The target is a TrfB transcriptional repressor domain-containing protein from Methylococcaceae, and the sequence used may cover only one domain.

Target: MSAEREERRMSKAEFNAVRDLMKLTKDRTDAAYAVLVNGAGLKAVADQYGWTRQAVNGAVNSAMRARDKYRAAQEIEQNEIKALLPEGWDLVSMAAPVDLIEKFRISVSRRRSSK

The starting design, a 94-residue minibinder: SLTITIKLDMSEEEVEKFLNDLLNKLDDLVDFVKNEEYDEDAGTLTLELKAPESKVDDIISKVKEVVSKYPGVKEVEIVTDSGDKVVITNKNSN

Predicted complex (target, then binder):
Amino acid sequence: MSAEREERRMSKAEFNAVRDLMKLTKDRTDAAYAVLVNGAGLKAVADQYGWTRQAVNGAVNSAMRARDKYRAAQEIEQNEIKALLPEGWDLVSMAAPVDLIEKFRISVSRRRSSK
Amino acid sequence: SLTITIKLDMSEEEVEKFLNDLLNKLDDLVDFVKNEEYDEDAGTLTLELKAPESKVDDIISKVKEVVSKYPGVKEVEIVTDSGDKVVITNKNSN
Repeated sequence: MSAEREERRMSKAEFNAVRDLMKLTKDRTDAAYAVLVNGAGLKAVADQYGWTRQAVNGAVNSAMRARDKYRAAQEIEQNEIKALLPEGWDLVSMAAPVDLIEKFRISVSRRRSSK
Repeated sequence: SLTITIKLDMSEEEVEKFLNDLLNKLDDLVDFVKNEEYDEDAGTLTLELKAPESKVDDIISKVKEVVSKYPGVKEVEIVTDSGDKVVITNKNSN
């Protein structure tokens, strides 16, 4: 199947992060959530709301546009931050055990102080 | 394709009713909805539609019909790919 089908999904976290940026009414937003997060079919959602499939697809398209704008903005911000870093430094984000995070933070702090 | 910009003075609940009625009435005239944006603060709804040029006059006619049922719709501007602009003022607006 095509990569376009895979690209038309969102995690719940991603959807909720961009929800207020979508400029959709509540029912249009909820319909997009059903398709993008829960994986519901366009016909099933259309039947639920009394809409056509293309009306549901329109809400989905608009939600995807909001996500694409958010991702582009995040990339710009990360690039600006990275551009300010000293040589040999990078920006990373990850989930890790708290004790390892604290050890890492101490190590970074020492490195920053030694210049 | 067509860009329809709609000036509104009504609740979001009424906007949802209007939008759903409009898209239902346009379903057989448009190929798909490319984008929609509802700006609550500005009171505007913008639709980007993909439709054959042969359907543009029918789309304009249907928009007029639906708009007349919703007093909270103040004005509609339709801009085509050729740059033609149609402004519809709702005779039944508040």

The target's site spans a loop at K23–T25, the helix just after it, a turn around W51 and T52, and a helix running from Q54 through R65. The binder meets it mainly with its first helix and second strand. All structures and outcomes here, whether gains, losses or ties, are computational predictions, computed rather than measured. Each candidate changes the template, meaning the best binder so far, and is compared with it.

What does L23N do in the binder's first helix? The modelled interface is essentially unchanged, so the template stays. Asparagine rests against target A55 as leucine does and adds a hydrogen bond to target R28, while binder D27 loses one to target T52. An extra hydrogen bond need not bring a net gain.

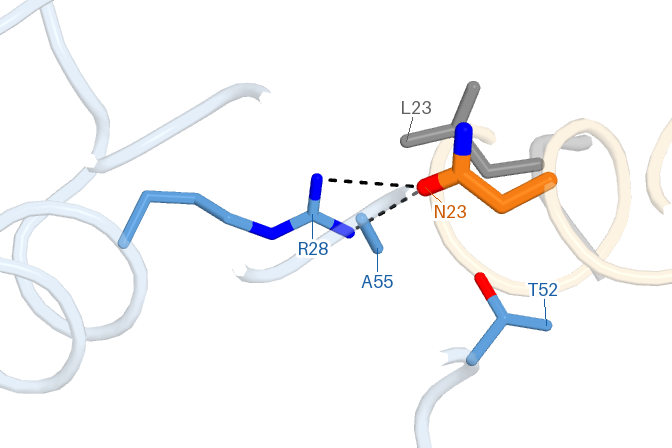
L23N beside target R28, T52 and A55, with the old side chain gray, the new one orange and target residues blue. The close-ups each come from a single predicted structure, whose polar contacts are dashed; the text follows the consensus of the predictions, so the two can differ.

How does E16L fare on the same helix? It is strongly disfavored by the calculation and dropped. The glutamate hydrogen-bonds to target T25 and the backbone of K26 and D27. Leucine's side chain can make no such bonds, which may explain why the binder no longer has a reliable placement.

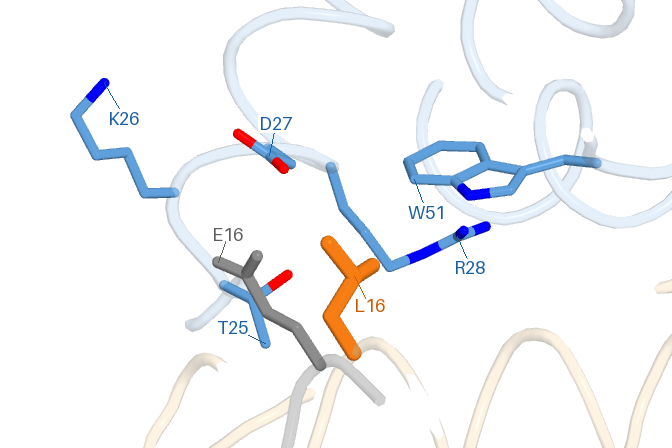
E16L with target T25, K26, D27, R28 and W51.

What if two aspartates grow by a carbon each, in D27E/D39E? The pair is predicted to diminish binding and is set aside. Binder D27 hydrogen-bonds to target T52 and Q54, whereas D39, on the second strand, only grazes target K23. Extra length might spoil the closer fit at 27, but the new complex is too uncertain to inspect, and neither change is isolated.

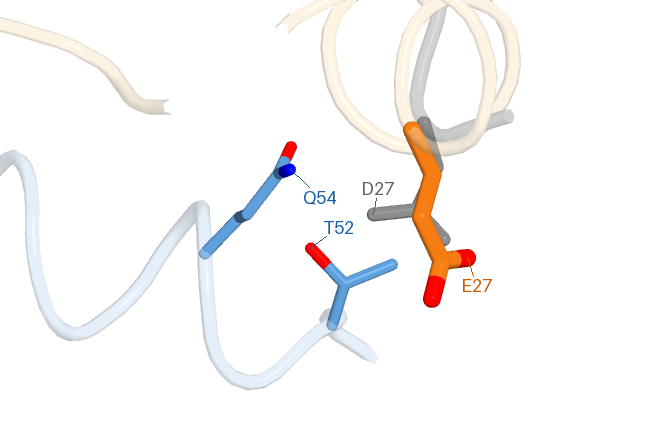
D27E near target T52 and Q54.

And N35T, in the second strand? The modelled interaction gets weaker, and the template stands. Asparagine hydrogen-bonds to target S62 and R65. Threonine is shorter and branched, so it may not reach them, though no dependable binding arrangement emerges to check this.

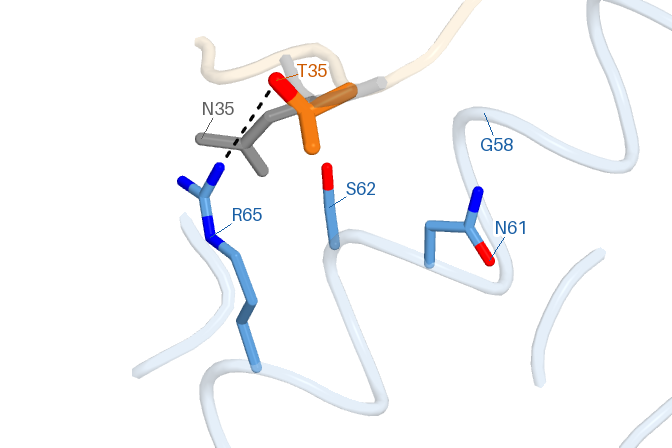
N35T among target G58, N61, S62 and R65.

What comes of N24K, back on the first helix? The modelled interface improves, and this becomes the template. Asparagine only brushes target T52, but the longer lysine donates a hydrogen bond to the backbone of target G50. Binder E16 also trades some contact with target T25 and D27 for a salt bridge to R28, so the benefit may be shared between the two spots.

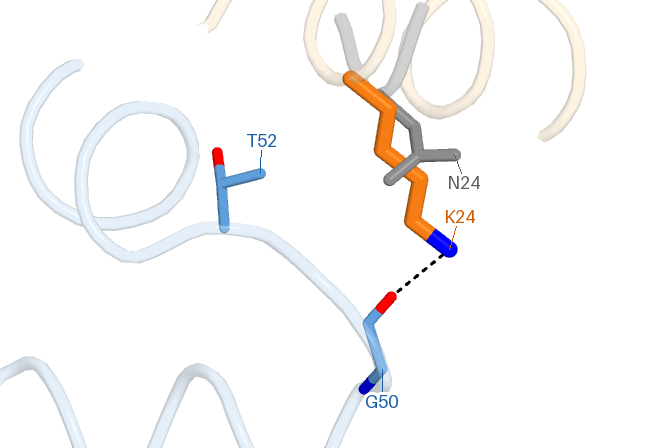
N24K next to target G50 and T52.

How does the pair L23M/K34L compare? It is favored by the calculation, and both changes are carried forward. Methionine lies against target A55 just as leucine does, and strand residue 34 hardly meets target N61 in either form. These contacts do not explain the gain, and this candidate cannot apportion it.

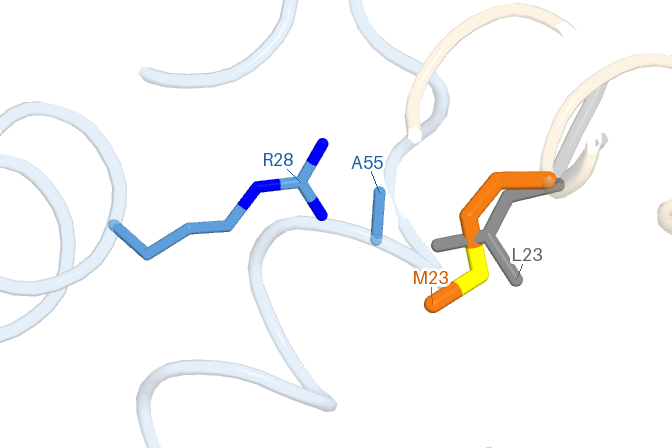
L23M with target R28 and A55.

What happens when E16R reverses a charge? The modelled interface deteriorates, so glutamate stays. Arginine turns a like-charge encounter with target D27 into a salt bridge, but gives up the bridge to target R28 and the hydrogen bond to T25. Taken with the leucine result, this suggests that the carboxylate's partners outweigh its awkward neighbor.

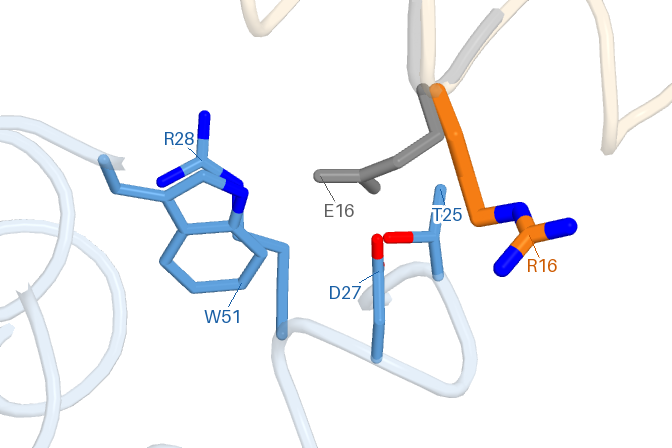
E16R amid target T25, D27, R28 and W51.

What about E12F, one helical turn away? Predicted binding diminishes sharply, and the change is discarded. Glutamate sits against target T25 and hydrogen-bonds to the backbone of K26. A bulky ring cannot supply that bond, a plausible reason why the model finds no convincing way to dock the binder.

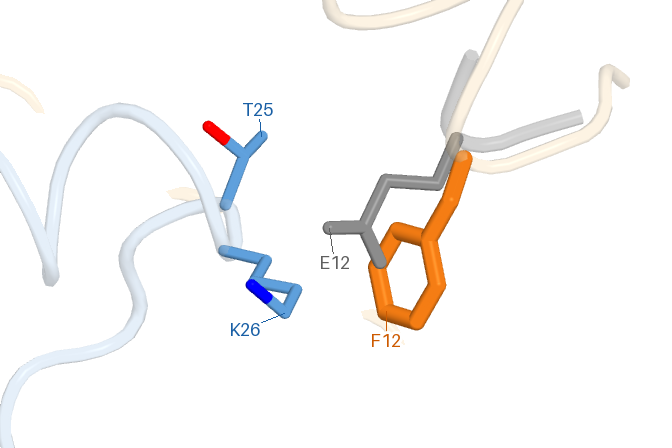
E12F beside target T25 and K26.

Where does K24M/D27N lead? The calculation disfavors it, leaving the template in place. Methionine loses lysine's hydrogen bond to target G50 and only skims G50 and T52. Asparagine preserves aspartate's contacts with target T52 and Q54. The lost bond is the more visible suspect, but removing the charge at 27 could also matter.

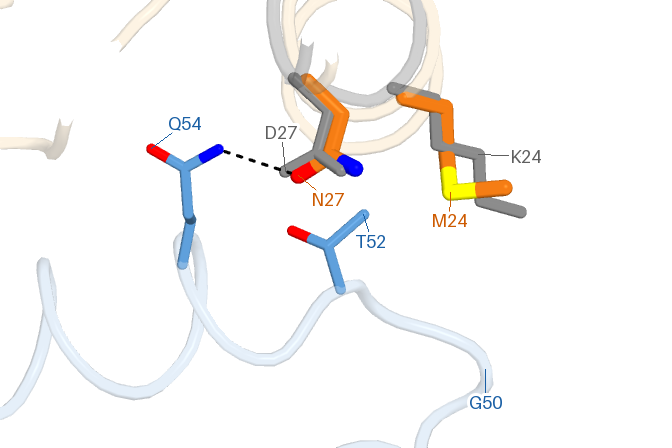
K24M and D27N with target G50, T52 and Q54.

What does D39E do alone? The modelled interaction holds steady, and the change is not adopted. In this template D39 forms a salt bridge with target K23, which glutamate keeps while adding some packing. That points toward D27E as the trouble in the earlier pair, although the template has since changed.

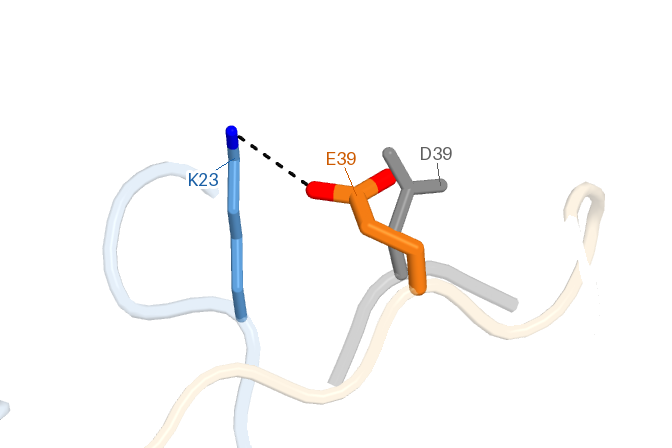
D39E next to target K23.

How is F32E received in the second strand? It is predicted to boost binding and gives the new template. Phenylalanine contributes only a hydrogen bond from its backbone to target Q54. Glutamate retains this and adds bonds to target N57 and N61, whose amides probably suit a carboxylate better than a nonpolar ring.

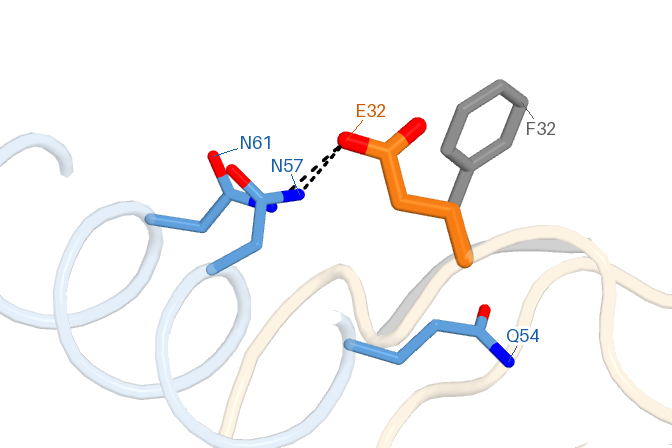
F32E with target Q54, N57 and N61.

What follows from M23L/E48W? The calculation rates it about level, so neither change is kept. Leucine again meets target A55. On the third strand, tryptophan gives up glutamate's salt bridge to target R65 and finds no lasting partner. The bridges from binder E37 to target K69 and binder D39 to target K23 also disappear, at no evident net cost.

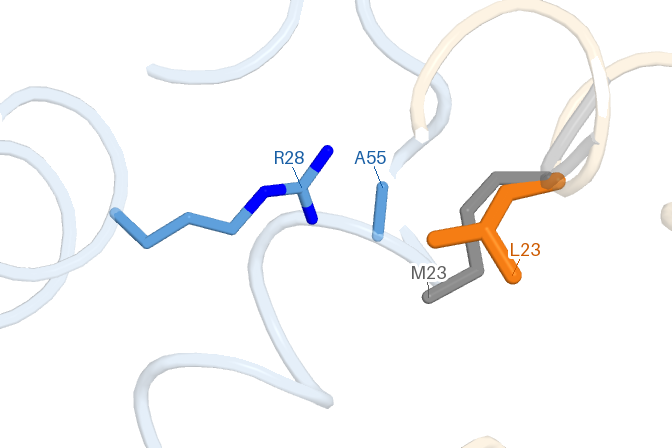
M23L near target R28 and A55.

What is the effect of N35D? Predicted binding barely moves, and asparagine remains. Aspartate keeps the hydrogen bond to target S62 and the packing against R65, adding a salt bridge to that arginine. Since threonine fares worse, the shape shared by asparagine and aspartate seems to count for more than charge.

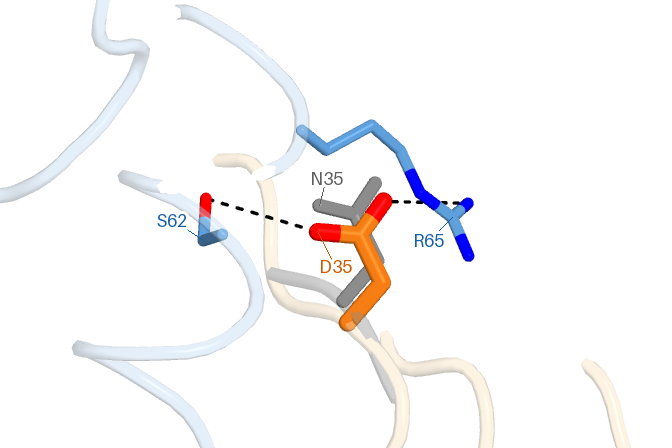
N35D beside target S62 and R65.

And E48W by itself? The modelled interface neither improves nor deteriorates, and the template is retained. The bridges to target R65 from residue 48 and to K69 from binder E37 vanish again, so both look dispensable. This also implies that M23L is roughly neutral, hinting that K34L drives the earlier paired gain, though it is never tested alone.

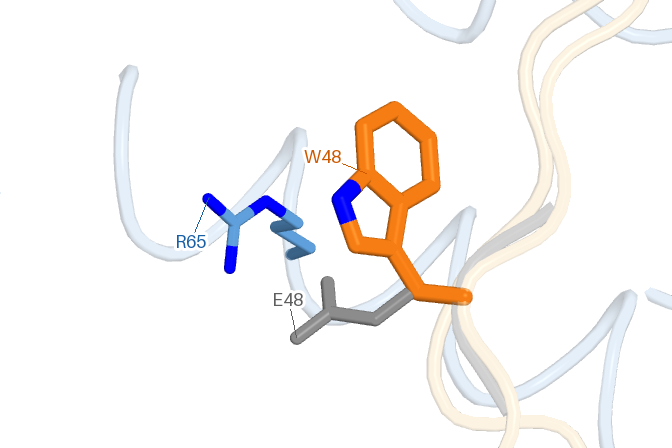
E48W with target R65.

How does D39Y/E48W turn out? The modelled interaction is about as strong as before, and the pair is left behind. Tyrosine packs against target K23 in place of a salt bridge, while tryptophan again makes no stable contact. Position 39 apparently does not require a charge.

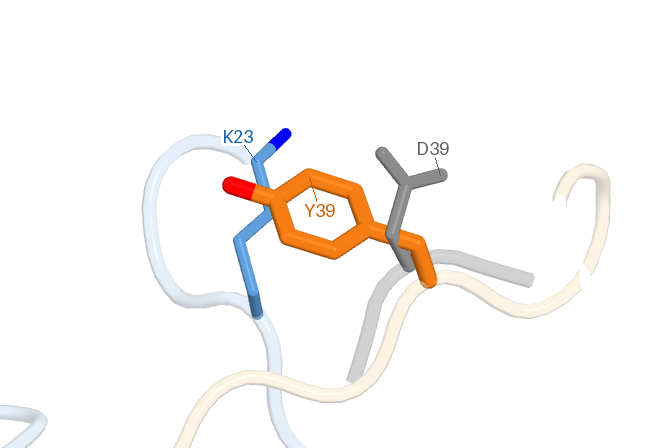
D39Y next to target K23.

What does a larger side chain do in V33F? The calculation shows no clear preference, so valine stays. Packing shifts from target G58 to Q54, while the hydrogen bond from the binder's backbone to target N61 survives. That bond is available to either residue, which may explain the tolerance.

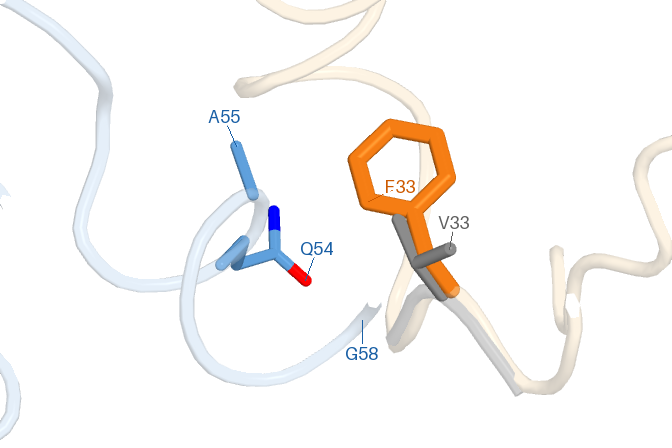
V33F with target Q54, A55 and G58.

The best design carries L23M/N24K/F32E/K34L. The calculation favors it over the start by a wide margin and is confident of its interface.

Final design: SLTITIKLDMSEEEVEKFLNDLMKKLDDLVDEVLNEEYDEDAGTLTLELKAPESKVDDIISKVKEVVSKYPGVKEVEIVTDSGDKVVITNKNSN

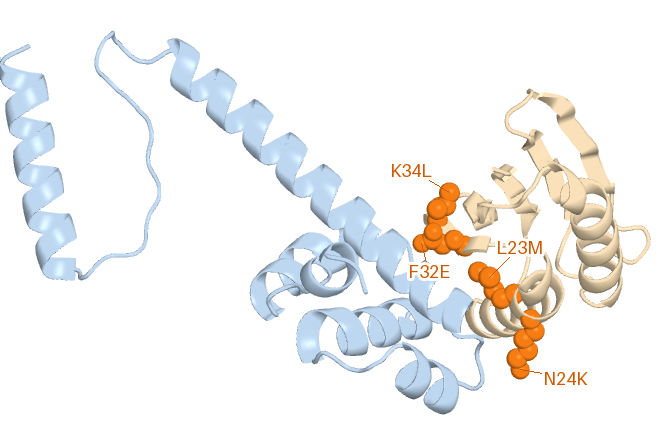
The whole final complex, with the target pale blue, the binder pale orange and side chains that differ from the start as orange spheres.

For this target, the predictions favor well-placed polar groups. On the binder's first helix, they favor glutamates at 12 and 16 facing target T25, K26 and R28, and lysine at 24 reaching the backbone of target G50. Aspartate at 27, against target T52 and Q54, is the safest choice, though it is only ever changed in pairs. On the second strand, they favor glutamate at 32 for target N57 and N61, and asparagine or aspartate at 35 for target S62 and R65. Leucine at 34 is worth keeping, with its role unexplained.

Binder positions 23, 33, 39 and 48 tolerate the alternatives tried, and outlying salt bridges appear to add little. What the predictions argue against is phenylalanine at 12, leucine or arginine at 16, and threonine at 35, along with, less certainly, methionine at 24 and glutamate at 27.